Side-chain swaps in a nanobody against a chalcone isomerase family protein

The target was a chalcone isomerase family protein from Gammaproteobacteria: MALLILTTARAYASPTEQLEPVGSTTLKVMFWTIYDSTLYTNNGEYQGIEPGLALRINYRRNIKRAQLISATRDQWQELDVYDPSFSESWLQELEALLPNIKRGDSITLLIEGDMSATFFHNEKPLGRLRDARFTESFLAIWLAENSAYPKLRNQLLGLN

The starting nanobody, numbered sequentially along its chain, was: QVQLVESGGGLVQAGGSLRLSCAASGRTSGIAATGWFRQAPGKEREFVAVVTKLFGLLDYAHSVKGRFTISRDNAKNTVYLQMNSLKPEDTAVYYCAVDLLIKGDDFELYWGQGTQVTVSS

Computed backbone of the complex, before any changes:
Amino acid sequence: MALLILTTARAYASPTEQLEPVGSTTLKVMFWTIYDSTLYTNNGEYQGIEPGLALRINYRRNIKRAQLISATRDQWQELDVYDPSFSESWLQELEALLPNIKRGDSITLLIEGDMSATFFHNEKPLGRLRDARFTESFLAIWLAENSAYPKLRNQLLGLN
Amino acid sequence: QVQLVESGGGLVQAGGSLRLSCAASGRTSGIAATGWFRQAPGKEREFVAVVTKLFGLLDYAHSVKGRFTISRDNAKNTVYLQMNSLKPEDTAVYYCAVDLLIKGDDFELYWGQGTQVTVSS
Repeated sequence: MALLILTTARAYASPTEQLEPVGSTTLKVMFWTIYDSTLYTNNGEYQGIEPGLALRINYRRNIKRAQLISATRDQWQELDVYDPSFSESWLQELEALLPNIKRGDSITLLIEGDMSATFFHNEKPLGRLRDARFTESFLAIWLAENSAYPKLRNQLLGLN
Repeated sequence: QVQLVESGGGLVQAGGSLRLSCAASGRTSGIAATGWFRQAPGKEREFVAVVTKLFGLLDYAHSVKGRFTISRDNAKNTVYLQMNSLKPEDTAVYYCAVDLLIKGDDFELYWGQGTQVTVSS
């Protein structure tokens, strides 16, 4: 009697399914919507960068990988959190991890219990960066108090 | 509160190249994006290319993809449009525009005066 073994692809749970939305914002530049973004936490309140926080970005435009990396470097420099001791190594890890973005794609970052950051593309895990300093520096792009875009930040934080 | 000075237009034969410049002065730290647009006689102004400072957008109109390249020089507060393999259909007034962050996170769009590009056959 031959045993039939069925291999099923595991359905991967949405990284935000068990989280509560805090706030949402839309990034527009000139005449184009670039992305919509939503911040999630365990209880729907922002209490700092902590495990269970997730940021989901729904892109409305194609964005090349190189543009994501260049924008990240430029934003870290603008926020004065760029450090040549760490930042270029983190950018290399991001470049190996991130895809070219197609219109309609989502990228989600979830903070894990050890403060590492897990990235998802269209709900599929891409990889994990195991450095709390990376997690704080990367989320500073949206959440730092010195943001050049405090209205966008307040909308993500539910502060309006 | 930002001034845009365009340069580099002119007359060129088909197949030739031109490099347009958009030099910004004034409140340049608030510029979030710079774009090139063009208007041919009797036609509406159309998008050509855009680059953002902080948000990862770099894009082109389909008609110029592969021929035109937009780039930034942050040290000079200048954005360039390198136009290669020019065609008579590229004849237009070319406008630089910036999206300037103003009070309250609102954006305001500023336009240059335009520079003429004429491509002869």

All structures and effects described here were predicted by computer, and binding was never measured.

1. The first mutant was F55L/L101E/D105M. In the starting binder, F55 lay against target L27, V29 and Y149, L101 against Y149, and D105 against P150 and K151. The predicted effect was neutral, so the starting design remained the current lead. L55 moved to target I63, L68 and A71, E101 hydrogen-bonded to the backbone of K151 and L152, and M105 made a backbone bond to K151. Lost packing elsewhere on target Y149 may have offset these gains.

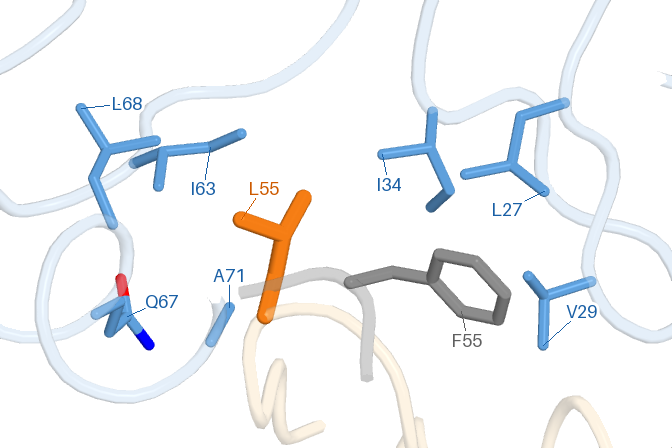
F55L among target V29, I63 and L68, with the old side chain gray, the new one orange and the target blue. Only one of the repeated predictions is pictured each time, with dashes for its possible hydrogen bonds; the description keeps to bonds found in a majority of the models.

2. T34L/L57G/L58R changed binder T34, which grazed target M30, L57, which rested on I34, and L58, which packed against Q67 and bonded to it through the backbone. The mutant was expected to be a much weaker binder and was dropped. It could not be placed reliably on the target, so no contacts explain the loss.

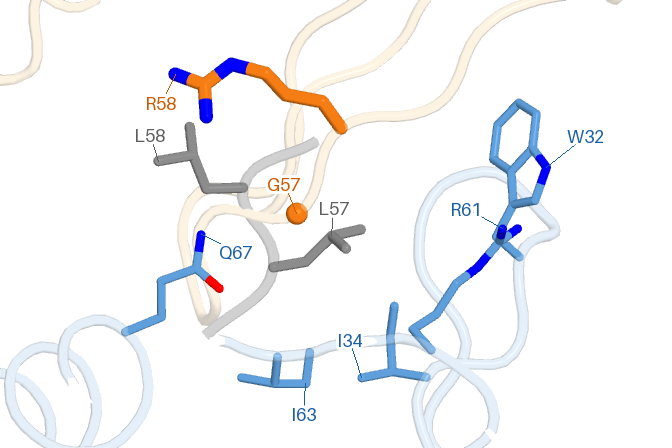
L57G/L58R near target W32, I34, R61 and Q67.

3. F55Y/F107Q replaced two binder phenylalanines that touched target Y149, with F55 also reaching L27 and V29. The predicted effect was positive, and this became the current lead. Y55 settled among target I34, Y35, Y59, I63, Q67, L68 and A71, hydrogen-bonding to Y59 and, through its backbone, to Q67. Binder Q107 made no lasting contact. A ring with a polar tip probably suited this largely hydrophobic pocket, although the swaps were not tested separately.

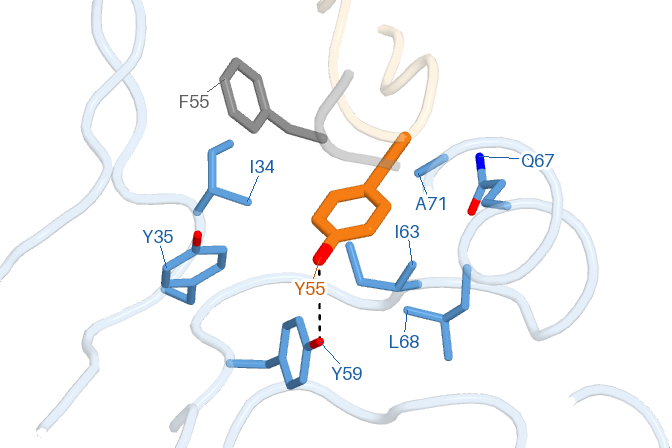
F55Y with target I34, Y35, Y59, Q67 and L68.

4. In S29G/Y55H, the binder gave up S29, which skimmed target E78, and the tyrosine in the pocket. A weaker binder was expected, and the current lead stood. H55 still hydrogen-bonded to target Y59 and reached W142, but left I34, I63, Q67 and A71. Perhaps the hydrogen bond could not compensate for a smaller, more polar ring.

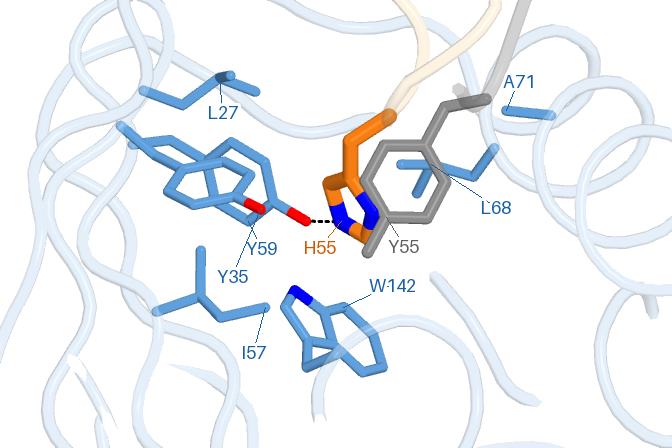
Y55H near target Y35, Y59 and W142, with the old binder overlaid on the new pose.

5. Y55W/L109K altered the same tyrosine and binder L109, which lay on target M30. Predicted binding was about the same, and neither swap was kept. W55 packed against target L68, F138 and W142, with hydrogen bonds to Y59, L68 and T72, while K109 touched M30 and F31. The pocket apparently accommodated another large ring able to donate a hydrogen bond.

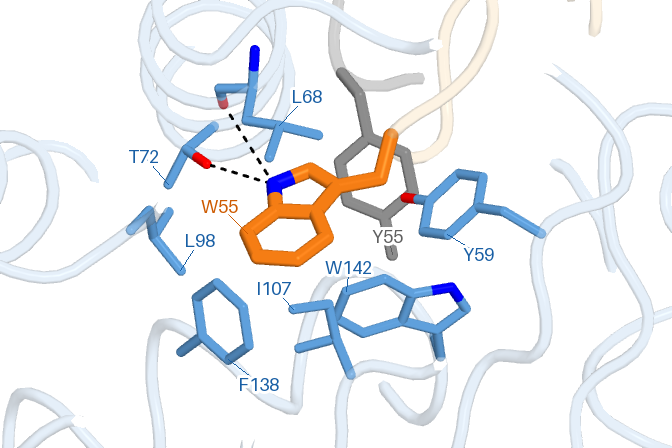
Y55W near target L68, T72, F138 and W142, with the old binder overlaid on the new pose.

6. A33W/A97M enlarged binder A33, which sat against target V29 and M30, and A97, which only brushed M30. The predicted effect was negative, so both alanines stayed. W33 found no additional partners, M97 had no stable contact, and the binder's framework residues F37 and F47 lost target F31 and W32. The added bulk may have pushed these surfaces apart.

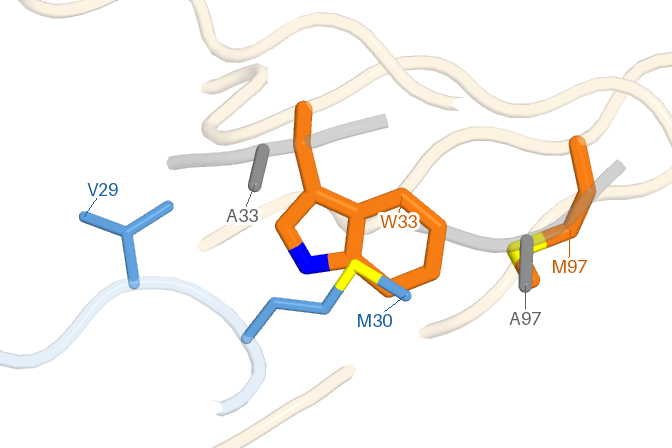
A33W/A97M beside target V29 and M30.

7. S29G/L57R changed binder S29, at the fringe of target E78, and L57, which packed against I34, R61 and I63. This mutant was expected to bind far more weakly and was set aside. R57 merely grazed target Q67, and binder Y55 lost its hold on Y59. Arginine was plausibly a poor match for a hydrophobic patch beside the positive target R61, though S29G may have contributed.

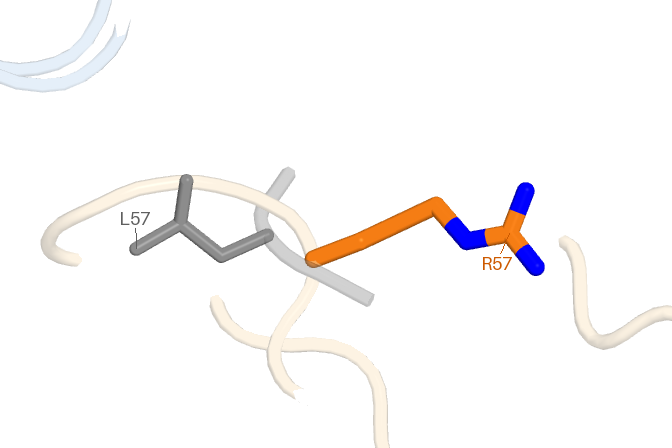
L57R, with the old binder overlaid on the new pose.

8. L58Y/D99M replaced binder L58, now in marginal contact with target R61, and D99, which touched M30 and hydrogen-bonded to its backbone. The predicted effect was neutral, leaving the current lead in place. Y58 only skimmed target W32, while M99 packed against V29 and M30 without the hydrogen bond. Hydrophobic contact seemed an acceptable substitute there.

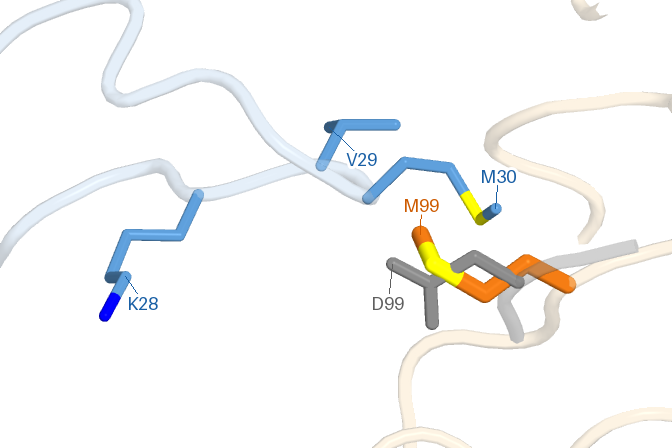
D99M beside target K28, V29 and M30.

9. Y55M/V98W exchanged the binder's pocket tyrosine and V98, which scarcely reached target M30. The predicted effect was strongly negative, and the mutant was discarded. M55 touched only target Y35 and W142, W98 remained peripheral, and binder D59 lost target W32. A flexible chain probably could not replace the ring, although the bulk of W98 may also have mattered.

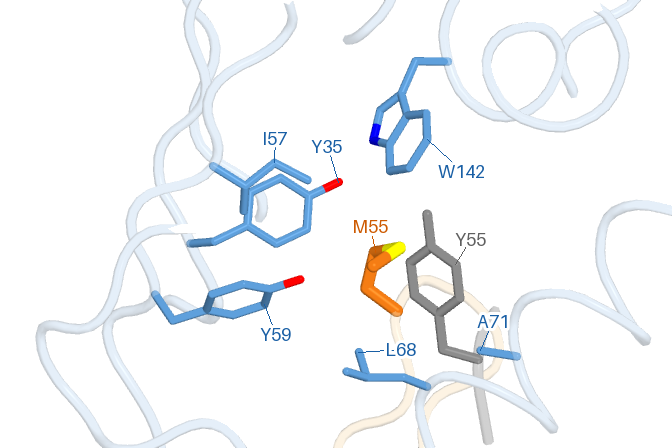
Y55M near target Y35, Y59 and W142, with the old binder overlaid on the new pose.

10. Y55L/K103N paired another swap of the pocket tyrosine with one at binder K103, which lightly touched target P150 and N154. The mutant was expected to be a weaker binder and was not kept. L55 held target I63, L68 and A71 but lost I34, Y35, Y59 and Q67, and N103 had no regular partner. Leucine likely filled only part of the pocket, matching phenylalanine in the first mutant but falling short of tyrosine.

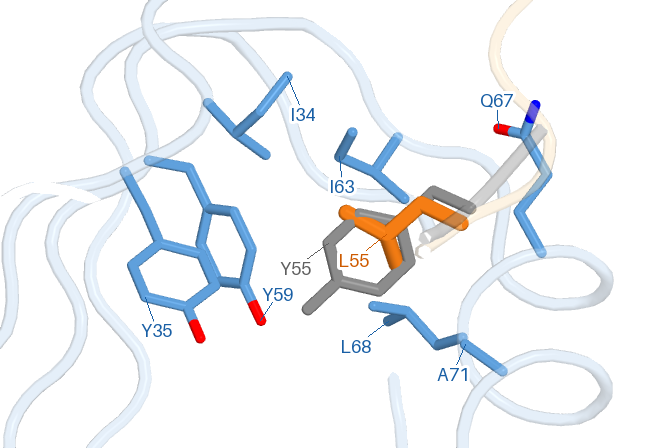
Y55L with target Y59, I63, L68 and A71.

11. D99I/L101K changed two CDR3 residues of the binder: D99, bonded to the backbone of target M30, and L101, resting on Y149. A stronger binder was expected, and the mutant became the current lead. I99 packed against target M30, while K101 kept Y149 and added a hydrogen bond to the backbone of A148. Binder L58 also gained a backbone bond to target R61. Lysine can lay its carbon chain on a ring while its amine reaches a carbonyl, and isoleucine suits a methionine neighbour, so either swap may have helped.

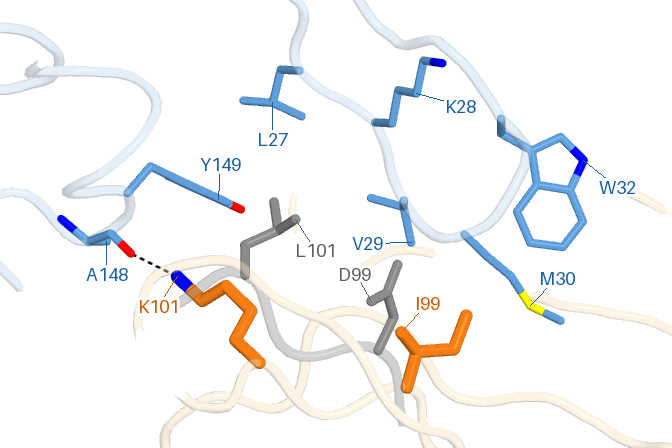
D99I/L101K with target V29, M30, A148 and Y149.

12. K103P/G104D altered binder K103, which by now had no consistent contact, and G104, which brushed target P150 and K151. The predicted effect was negative, and the current lead was retained. Neither new residue engaged the target appreciably, but binder D106 lost its salt bridge to K151, L54 lost L27, and L109 lost M30. Adding proline and removing glycine may have restricted the shape of CDR3.

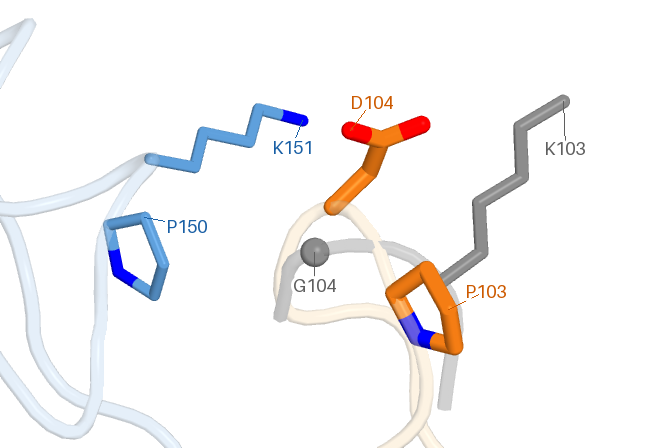
K103P/G104D near target P150 and K151.

13. T52I/G56S/D106R replaced binder T52, which touched target V29, G56, which grazed Q67, and D106, which formed the salt bridge with K151. The predicted effect was positive, and all three swaps entered the current lead. I52 spanned target V29, W32 and I34, S56 made a backbone hydrogen bond to Q67, and R106 had no settled partner. The wider hydrophobic contact and new bond probably outweighed the salt bridge, which appeared dispensable here.

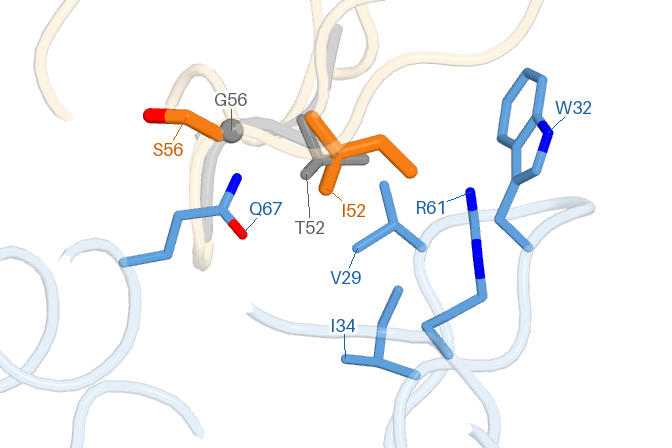
T52I/G56S with target V29, W32, I34 and Q67.

14. Y55D/G104K changed binder Y55, still in its pocket, and G104, whose backbone now bonded to target K151. The mutant was expected to be a far weaker binder and was abandoned. No dependable arrangement of the complex emerged. Burying a carboxylate in a hydrophobic pocket would be costly, as might placing lysine beside target K151, but there were no contacts to support either idea.

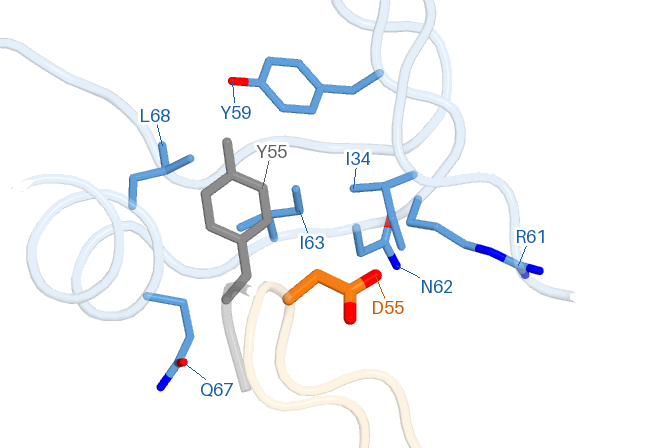
Y55D near target I34, Y59, I63 and L68.

15. S56H/L57W/L109V swapped binder S56, bonded to target Q67, L57, lying on I34 and R61, and L109, lying on M30. The predicted effect was negative, so none was adopted. H56 touched target Q67 without the bond, W57 traded I34 for W32, and V109 kept M30. Binder Y55 and L58 also lost their backbone bonds, suggesting that the larger side chains displaced CDR2.

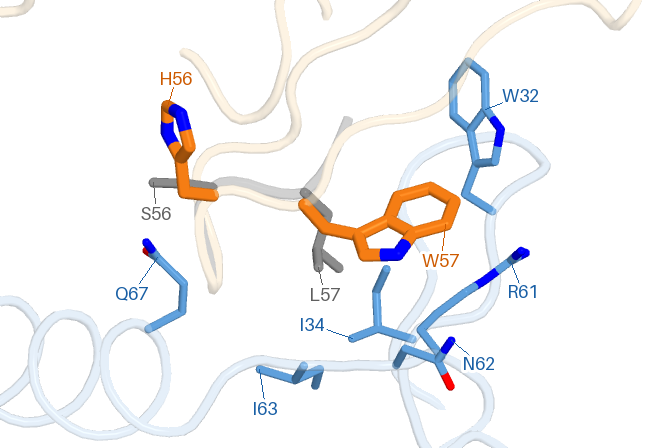
S56H/L57W with target W32, I34, R61 and Q67.

16. Y55I/K101L replaced the binder's pocket tyrosine and K101, which touched target Y149 and bonded to A148. Much weaker binding was predicted, and the current lead was unchanged. I55 reached only target I34, I63 and L68, and L101 kept Y149 but lost the hydrogen bond. A partly empty pocket and the missing bond probably both contributed.

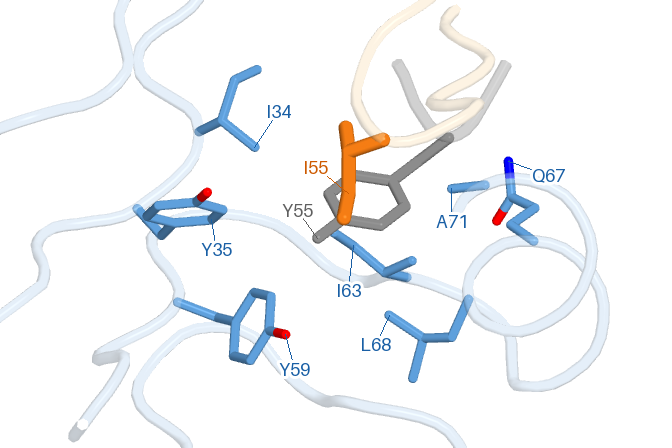
Y55I with target I34, Y59, I63 and L68.

The best design was mutant 13, which carried T52I/F55Y/G56S/D99I/L101K/D106R/F107Q and was expected to be a much stronger binder than the starting nanobody: QVQLVESGGGLVQAGGSLRLSCAASGRTSGIAATGWFRQAPGKEREFVAVVIKLYSLLDYAHSVKGRFTISRDNAKNTVYLQMNSLKPEDTAVYYCAVILKIKGDRQELYWGQGTQVTVSS

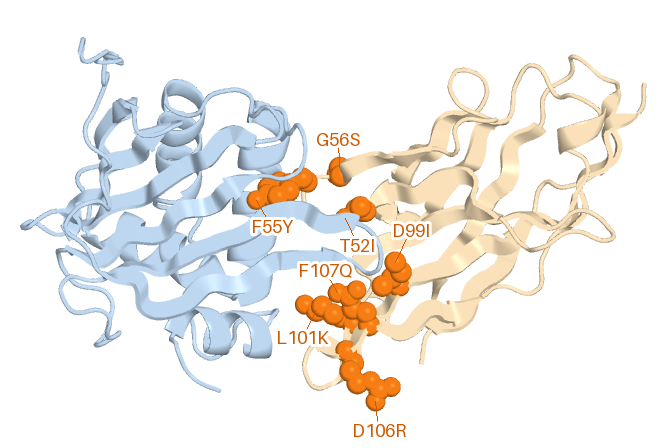
The final complex, with the target pale blue, the binder pale orange and the changed side chains as orange spheres.

The predictions favored a large aromatic residue with a hydrogen-bond donor at binder position 55, facing the target pocket around Y59, I63 and L68. Tyrosine served, and a tryptophan mutant was comparable. Every mutant that replaced tyrosine with a smaller, aliphatic or charged residue fared worse, though each carried a second swap. Nearby, the preferred binder had a small residue at 56 and leucine at 57, with the CDR2 backbone bonded to target Q67 and R61, and binder K53 paired with target E78.

On the target's V29, M30, W32 and I34, the models favored hydrophobic cover, supplied by binder I52 and I99 alongside F47, V50 and L109. The target stretch from A148 to L152 suited partners that could both pack and bond to its backbone, as binder K101 and D105 did. The predictions argued against charge at binder positions 55 and 57, added bulk at 56 and 57 or at 33 and 97, and a stiffened loop at 103 and 104, with the caution that all these swaps were tested in combination.